User: A tryptophan sits on a strand beside a helical patch of my target, bacterial 2-amino-4-hydroxy-6-hydroxymethyldihydropteridine diphosphokinase.

The target's sequence: MPREHTAFIALGTNLGDREANLQAARAALRQVVWLTGVSPIYETTPWGYTDQPPFLNQVVMGLTTLPPRDLLAFLKATERRLGRQPTFRYGPREIDLDLLFYDQAVITTPELTVPHPRLHERAFVLVPLNDLAPHWRHPLLGRTMAELLAQVSRGGVRRL

My starting 63-residue minibinder: GRFTADELVEILAVAYDAYDKAERDFERRYLPGASPEVKEAVRNAFRRIYFGVVNEIVELWRQ

In silico complex, binder last:
């Protein structure tokens, strides 16, 4: 039997029917991830350009048997399948899927960085992570999700 | 490999739908009135089999 690994995945959308986009993304993730946790949905201030529509953000966690690179490839294919052409950097997106953690692995390659390199700076990621696993420890920073959340401003993040 | 990442997602969607239907049909046909514990054990057995299939398909894609 293949070994199961814990993965955390961030979902984001600010285009179209945002809740339907999240539902479609969760349904697709079930093909390769046994979901064990689904955070509340949050509405957040857009990162980067002004005047963009607000995002809906969510984090899910679960068990996968895919190695990290295969899981990433599945996430990227799923983004293409569920979304239209990607906008320019920081623009509106139909769906964005980011791998946050994979067990306690530290991976730094051109194709894949795990843990996600900016999660500890982002309230819209840390708030839902704290809902799911407040005691989960960041393998590089040595701090829990609750401790990291305490170090960022929550302004612009509201529970939907 | 023998197929693209886009084809992989499509193949896995078909495989998941088949697995989900099979598990539901099995429970309906063979487990009416079974305890929650028995139903959970059967669901876990189906899940383990399904993820075995996922790994086989992903290995073909990787080739």
């Amino acid at each position: 039997m293949p070994r199961e690994h814990t993965a955390f995945i961030a979902l984001g959308t600010n285009l179209g029917d945002r809740e339907a986009n999240l539902q479609a993304a969760r349904a697709a993730l079930r093909q390769v991830v046994w979901l064990t946790g689904v955070s509340p949905i949050y509405e957040t201030t857009p990162w980067g350009y002004t005047d963009q529509p607000p995002f809906l953000n969510q984090v899910v966690m679960g068990l996968t048997t895919l190695p990290p690179r295969d899981l990433l490839a599945f996430l990227k294919a799923t983004e293409r399948r569920l979304g239209r052409q990607p906008t320019f950097r920081y623009g509106p997106r139909e769906i964005d899927l980011d791998l946050l953690f994979y067990d306690q692995a530290v991976i730094t390659t051109p194709e894949l960085t795990v843990p996600h390199p900016r999660l500890h700076e982002r309230a819209f990621v840390l708030v839902p992570l704290n809902d799911l696993a407040p005691h989960w420890r960041h393998p590089l920073l040595g701090r829990t999700m609750a401790e990291l959340l305490a170090q960022v401003s929550r302004g612009g993040v509201r529970r939907l | 490999g023998r197929f693209t990442a886009d084809e992989l997602v499509e193949i896995l969607a078909v495989a998941y739908d088949a697995y989900d239907k099979a598990e539901r049909d099995f429970e309906r046909r063979y487990l009416p009135g079974a305890s929650p514990e028995v139903k959970e054990a059967v669901r876990n057995a189906f899940r383990r089999i399904y993820f075995g299939v996922v790994n086989e398909i992903v290995e073909l894609w990787r080739q």

How do they meet?

Advisor: The binder's two helices cover that tryptophan, Trp34, and the target's helical face around Gln31 and Phe74. All structures and binding effects here are computed estimates that only experiments could confirm.

User: The binder's Glu10 and Ala13 graze the target's Arg81 and Gln31, respectively. Are lysine in place of Glu10 and leucine in place of Ala13 likely to strengthen binding?

Advisor: No, they probably weaken it greatly. No reliable pose emerges. Lysine may repel Arg81, or leucine may crowd Gln31.

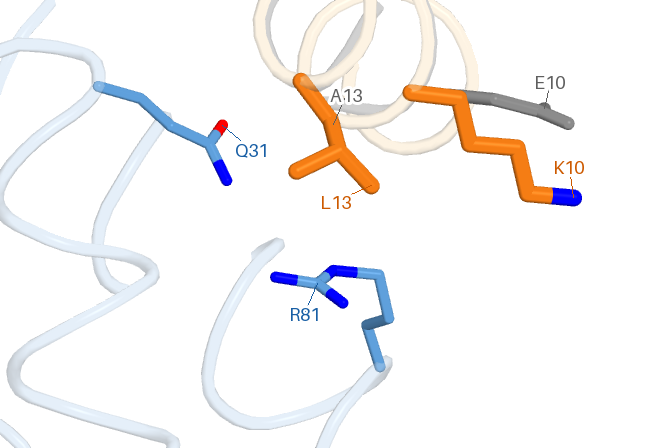
Lys10 and Leu13 near the target's Arg81 and Gln31, with old side chains gray, new ones orange and target residues blue. Each close-up shows one of several predicted models, with close polar atoms joined by dashes; the description keeps to bonds found in a majority of the models.

User: Tyr19 brushes the target's Trp34, while Arg24 has no lasting contact. What do serine in place of Tyr19 and lysine in place of Arg24 do to predicted affinity?

Advisor: They are predicted to lower it, leaving the pose uncertain. Losing a ring beside Trp34 might matter.

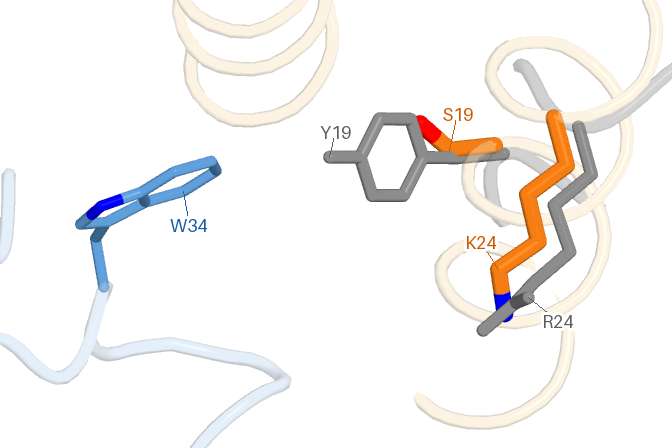
Ser19 and Lys24, with the target's Trp34.

User: Neither Glu7 nor the binder's loop residue Pro32 steadily touches the target. Would arginine in place of Glu7 and alanine in place of Pro32 be expected to raise or lower binding?

Advisor: Raise it, most likely, so this variant becomes the baseline. Neither new residue engages the target, and the binder's Val9 loses the target's Arg81, so contacts don't explain the gain.

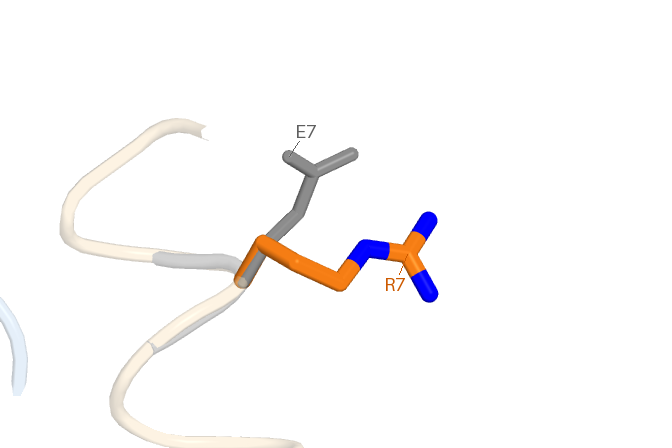
Arg7 in place of Glu7, with no target residue close enough to draw.

User: Asn55 rests against the target's Pro2 and hydrogen-bonds to Thr65, while Arg62 forms a salt bridge with the target's Asp70. Are serine in place of Asn55 and glutamine in place of Arg62 likely to help?

Advisor: No, they probably weaken binding. Serine keeps the Thr65 bond but loses Pro2, and glutamine touches and hydrogen-bonds to Asp70 without pairing charges. Either loss could be responsible.

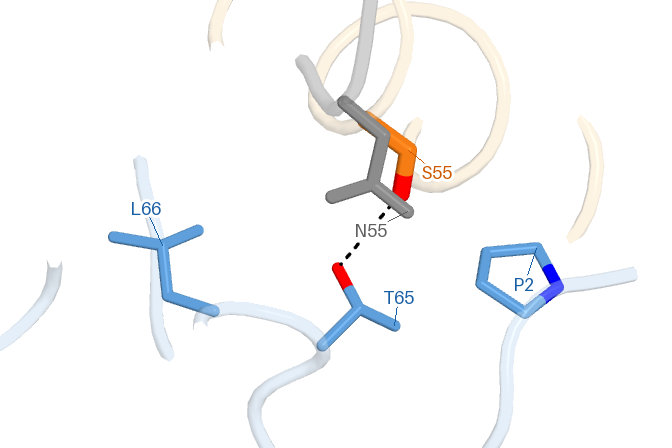
Ser55 with the target's Pro2, Thr65 and Leu66.

User: Tyr50 lies against the target's Gln31 and hydrogen-bonds to its backbone. Phe51 nestles among the target's Val32, Val33, Trp34 and Thr65. What do leucine in place of Tyr50 and glutamate in place of Phe51 do?

Advisor: They lower predicted affinity sharply, and no dependable pose remains. Leucine cannot make that hydrogen bond, and glutamate would bring charge into largely nonpolar surroundings.

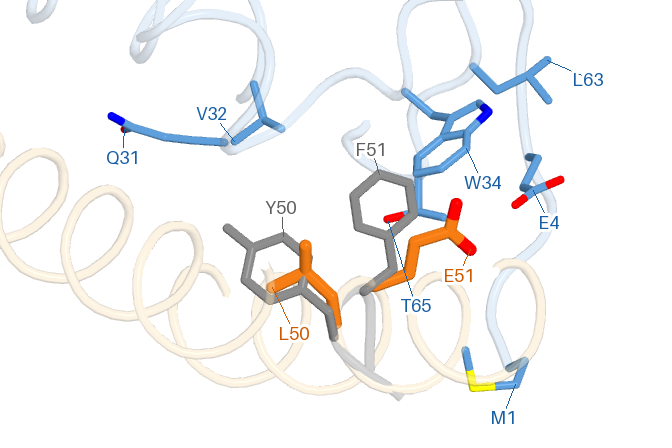
Leu50 and Glu51 laid onto the baseline pose, near the target's Gln31, Val32, Trp34 and Thr65.

User: Leu12 leans on the target's Phe74. Would phenylalanine in place of Leu12, with serine in place of Ala13 beside the target's Gln31, be expected to raise or lower binding?

Advisor: Lower it, most likely by a lot, with no convincing pose. The ring may fit awkwardly, or serine may destabilize the helix.

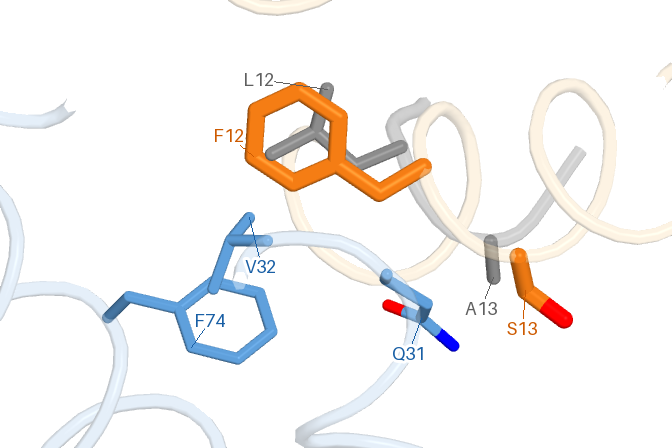
Phe12 and Ser13 near the target's Gln31, Val32 and Phe74.

User: Val9 touches the target's Phe74 and Ala77, and Arg48 its Met1. Are tyrosine in place of Val9 and lysine in place of Arg48 likely to strengthen binding?

Advisor: No, they probably weaken it substantially. Lysine keeps Met1, while tyrosine keeps Phe74 but trades Ala77 for the target's Gln31 and Arg81. The ring may be too big for valine's niche.

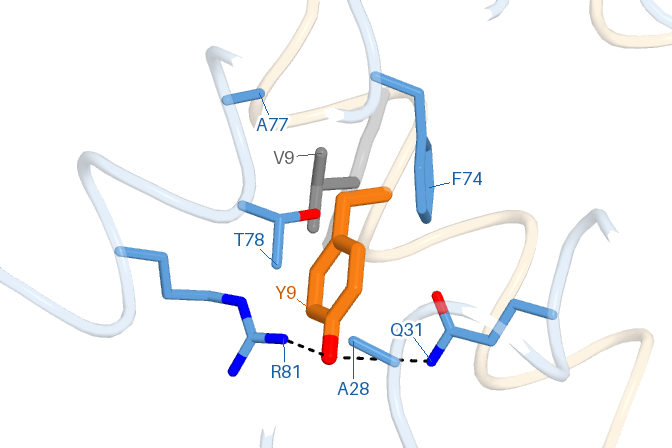
Tyr9 among the target's Gln31, Phe74, Ala77 and Arg81.

User: Arg47 pairs with the target's Glu4 and lies against Trp34. What does aspartate in place of Arg47 do, alongside phenylalanine in place of Tyr50, the partner of the target's Gln31?

Advisor: Predicted affinity falls steeply, and the pose is unresolved. Aspartate could repel Glu4, and phenylalanine lacks the hydroxyl for bonding to Gln31's backbone.

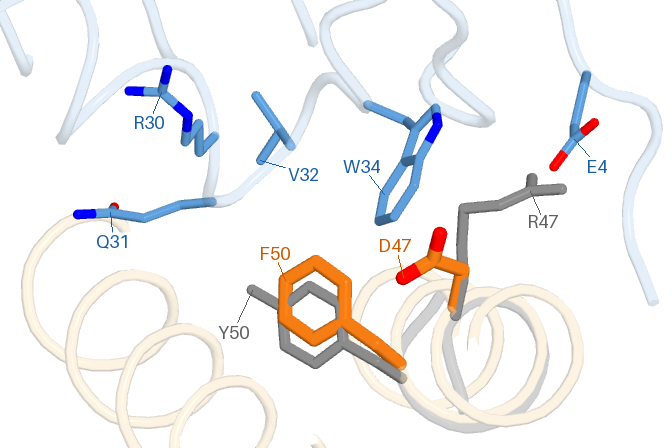
Asp47 and Phe50 laid onto the baseline pose, near the target's Glu4, Gln31 and Trp34.

User: Would phenylalanine in place of Leu12, by the target's Phe74, and histidine in place of Phe51, by its Trp34, be expected to raise or lower binding?

Advisor: Lower it, most likely severely. No clear pose appears. Histidine is smaller and more polar, so it may fill Phe51's spot poorly, though Phe12 could contribute.

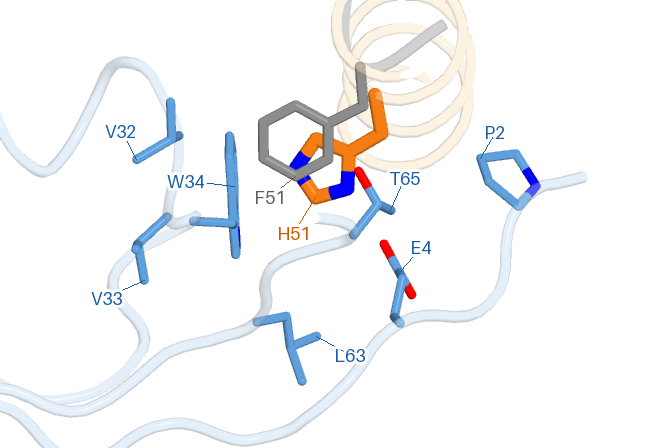
His51 near the target's Val32, Val33, Trp34 and Thr65.

User: Asp6 forms a salt bridge with the target's Arg80. Is tyrosine in place of Asp6 likely to help, together with aspartate in place of Leu12 at the target's Phe74?

Advisor: No, binding probably weakens greatly, with no trustworthy pose. Plausibly, one mutation removes a charge pair while the other buries a charge against a ring.

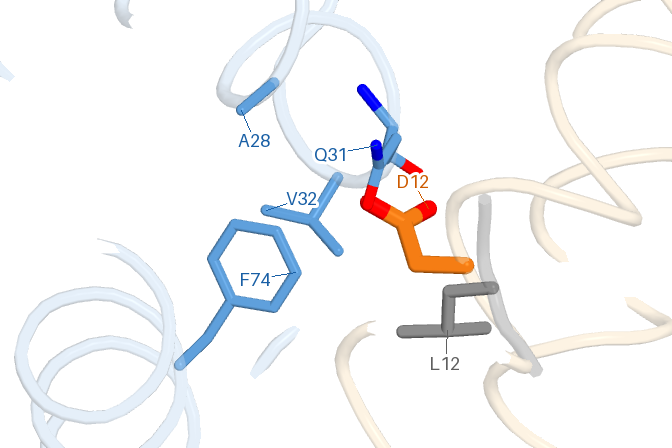
Asp12 laid onto the baseline pose, near the target's Val32 and Phe74.

User: What do phenylalanine in place of Leu12 and histidine in place of Arg62 do, at the contacts with the target's Phe74 and Asp70?

Advisor: Nothing meaningful; predicted affinity holds steady and the baseline stays. Phe12 reaches the target's Val32 as well as Phe74, and His62 touches and hydrogen-bonds to Asp70. The binder's Ala5 gains the target's Ala73, but Asn55 loses its Thr65 bond and Val58 its contact with Asp70. Phe12 thus seems tolerable here, casting suspicion on its earlier partners, Ser13 and His51.

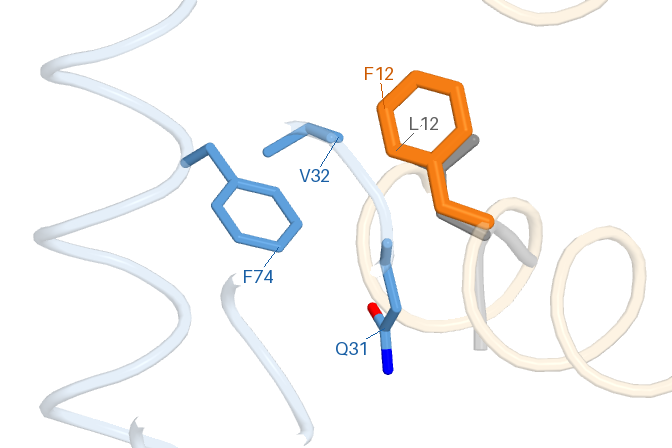
Phe12 with the target's Gln31, Val32 and Phe74.

User: Tyr19 and Arg47 both border the target's Trp34. Would alanine in place of Tyr19 and serine in place of Arg47 be expected to raise or lower binding?

Advisor: Lower it, most likely by a wide margin, with no settled pose. Both short side chains would uncover Trp34, and serine cannot form the salt bridge to the target's Glu4.

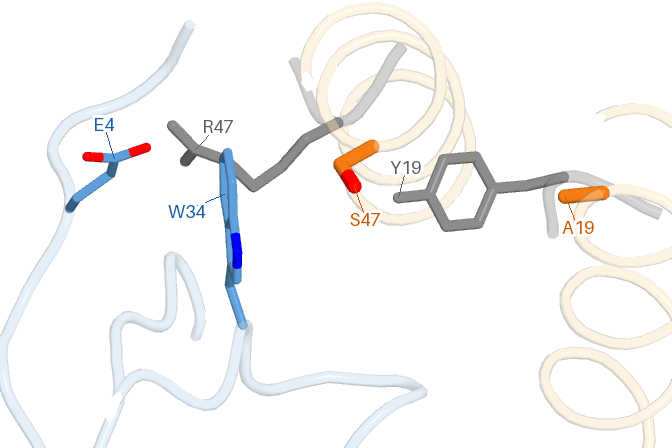
Ala19 and Ser47 near the target's Glu4 and Trp34.

User: Are tyrosine in place of Leu12 and histidine in place of Phe51, facing the target's Phe74 and Trp34, likely to strengthen binding?

Advisor: No, they probably weaken it greatly, leaving the pose undetermined. Both His51 variants fare badly, suggesting this spot prefers a nonpolar ring, although the mutation never appears alone.

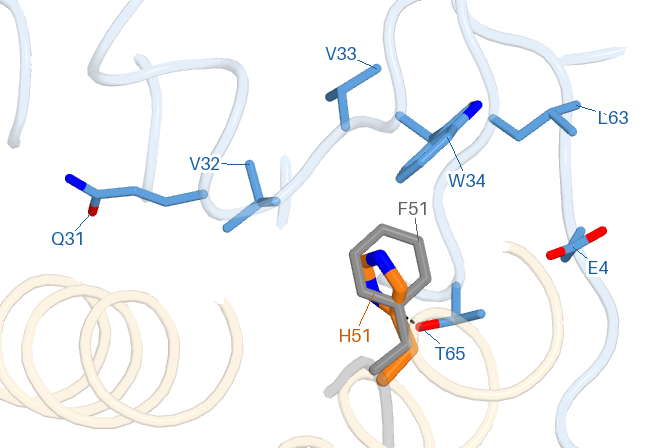
His51 beside the target's Val32, Trp34, Leu63 and Thr65.

User: What do asparagine in place of Asp6, the partner of the target's Arg80, and glutamate in place of Tyr19, near its Trp34, do?

Advisor: They lower predicted affinity markedly, and no firm pose results. Asparagine keeps aspartate's shape without its charge, and glutamate may suit Trp34's neighborhood poorly.

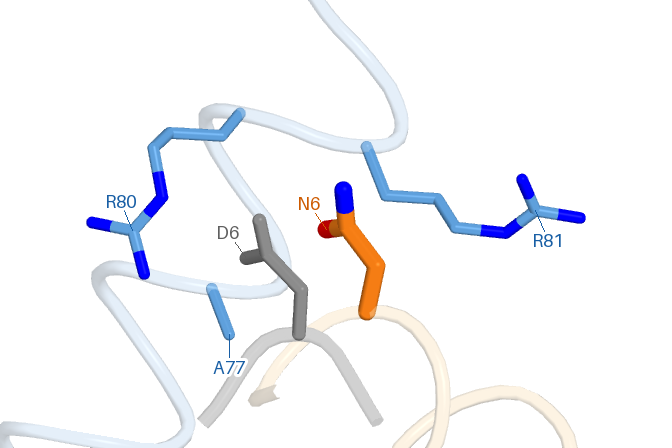
Asn6 near the target's Ala77, Arg80 and Arg81.

User: Gly1 has no regular target contact. Would histidine in place of Gly1 and histidine in place of Tyr19, at the edge of the target's Trp34, be expected to raise or lower binding?

Advisor: Raise it, most likely, and both enter the baseline. Neither histidine holds a contact, but the binder's Arg43 now meets Trp34, and Phe51 adds the target's Glu4 and Leu63. Asn55 loses its Thr65 bond and Val58 its Asp70 contact. A compact ring at 19 may let neighbors settle, though His1 could also matter.

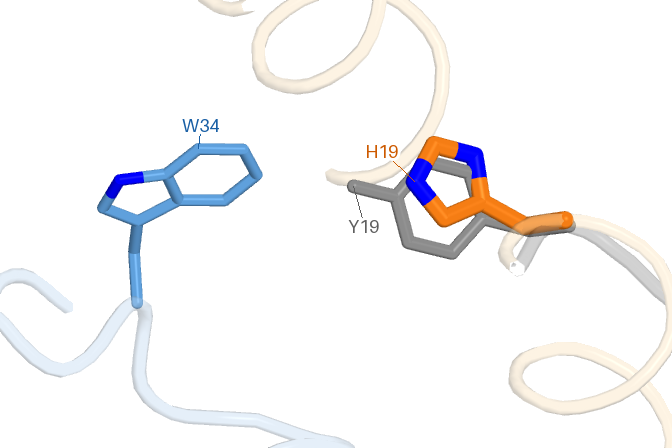
His19 with the target's Trp34.

User: Tyr16 lies across the target's Arg30 and Gln31. Is proline in place of Tyr16 likely to help, with lysine in place of Leu12 against the target's Phe74?

Advisor: No, binding probably becomes far weaker, without a credible pose. Proline tends to break helices, and lysine would put charge on a nonpolar patch.

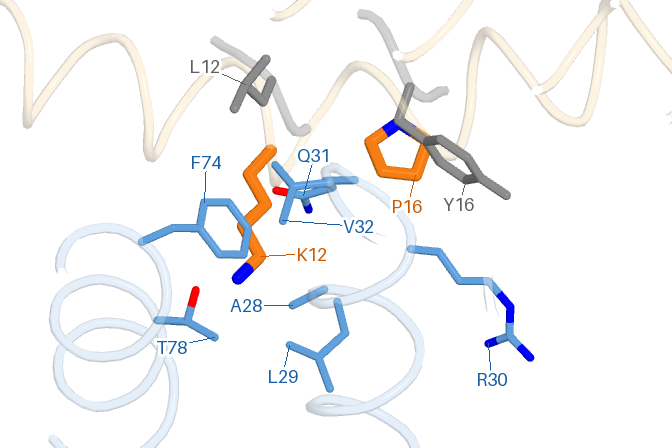
Lys12 and Pro16 laid onto the baseline pose, near the target's Arg30, Gln31 and Phe74.

User: Glu23 skims the target's Trp34, and Glu56 has no persistent contact. What do arginine in place of Glu23 and alanine in place of Glu56 do?

Advisor: They raise predicted affinity and join the baseline. Arg23 still only skims Trp34 and Ala56 makes no steady contact, but Asn55 regains its bond to the target's Thr65. Less negative charge or a steadier helix might help; the contacts leave this open.

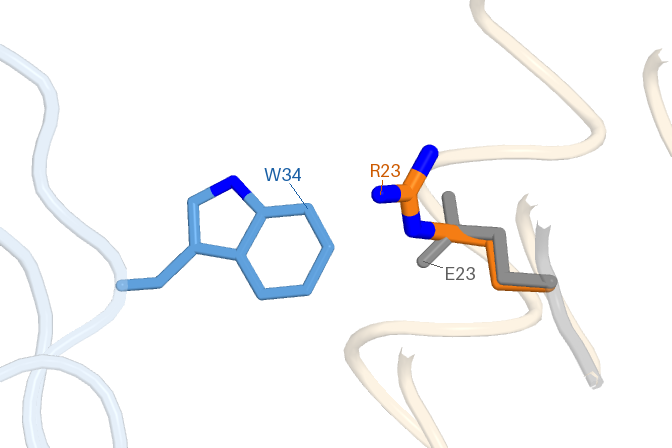
Arg23 with the target's Trp34.

User: Which design comes out best, and what does this target want?

Advisor: That last variant, carrying His1, Arg7, His19, Arg23, Ala32 and Ala56, is predicted to bind far better than the start, with a confident pose.

Its sequence: HRFTADRLVEILAVAYDAHDKARRDFERRYLAGASPEVKEAVRNAFRRIYFGVVNAIVELWRQ

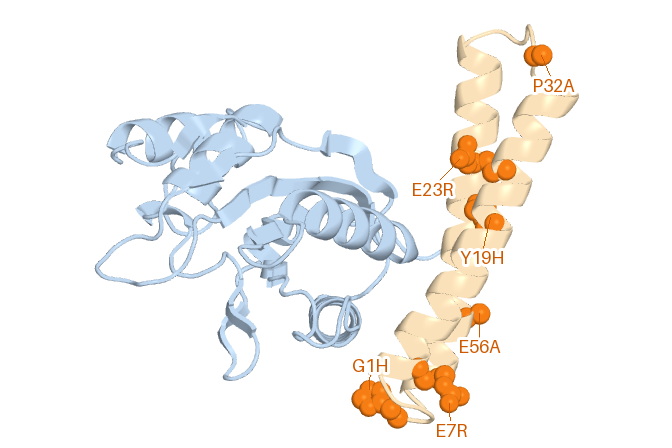
The final complex, with the target pale blue, the binder pale orange and side chains that differ from the start as orange spheres.

The predictions favor keeping the central contacts and varying the edges, where all the gains arise. Because mutations come in pairs, individual preferences remain inferences.

Around the target's Trp34, they favor a nonpolar ring at binder position 51 and arginines at 43 and 47, the latter pairing with the target's Glu4. The target's Phe74 suits a small hydrophobic residue at 9 and leucine, or possibly phenylalanine, at 12. Its Gln31 is flanked by the binder's Tyr16 and hydrogen-bonding Tyr50.

At the rim, the binder's Asp6 pairs with the target's Arg80 and Arg84. The target's Asp70 takes the binder's Arg62 and Trp61, and its Thr65 takes Asn55.

The predictions argue against charge at 12 or 51, histidine at 51, bulk at 9, proline within the first helix, and removing the charges at 6 or 47.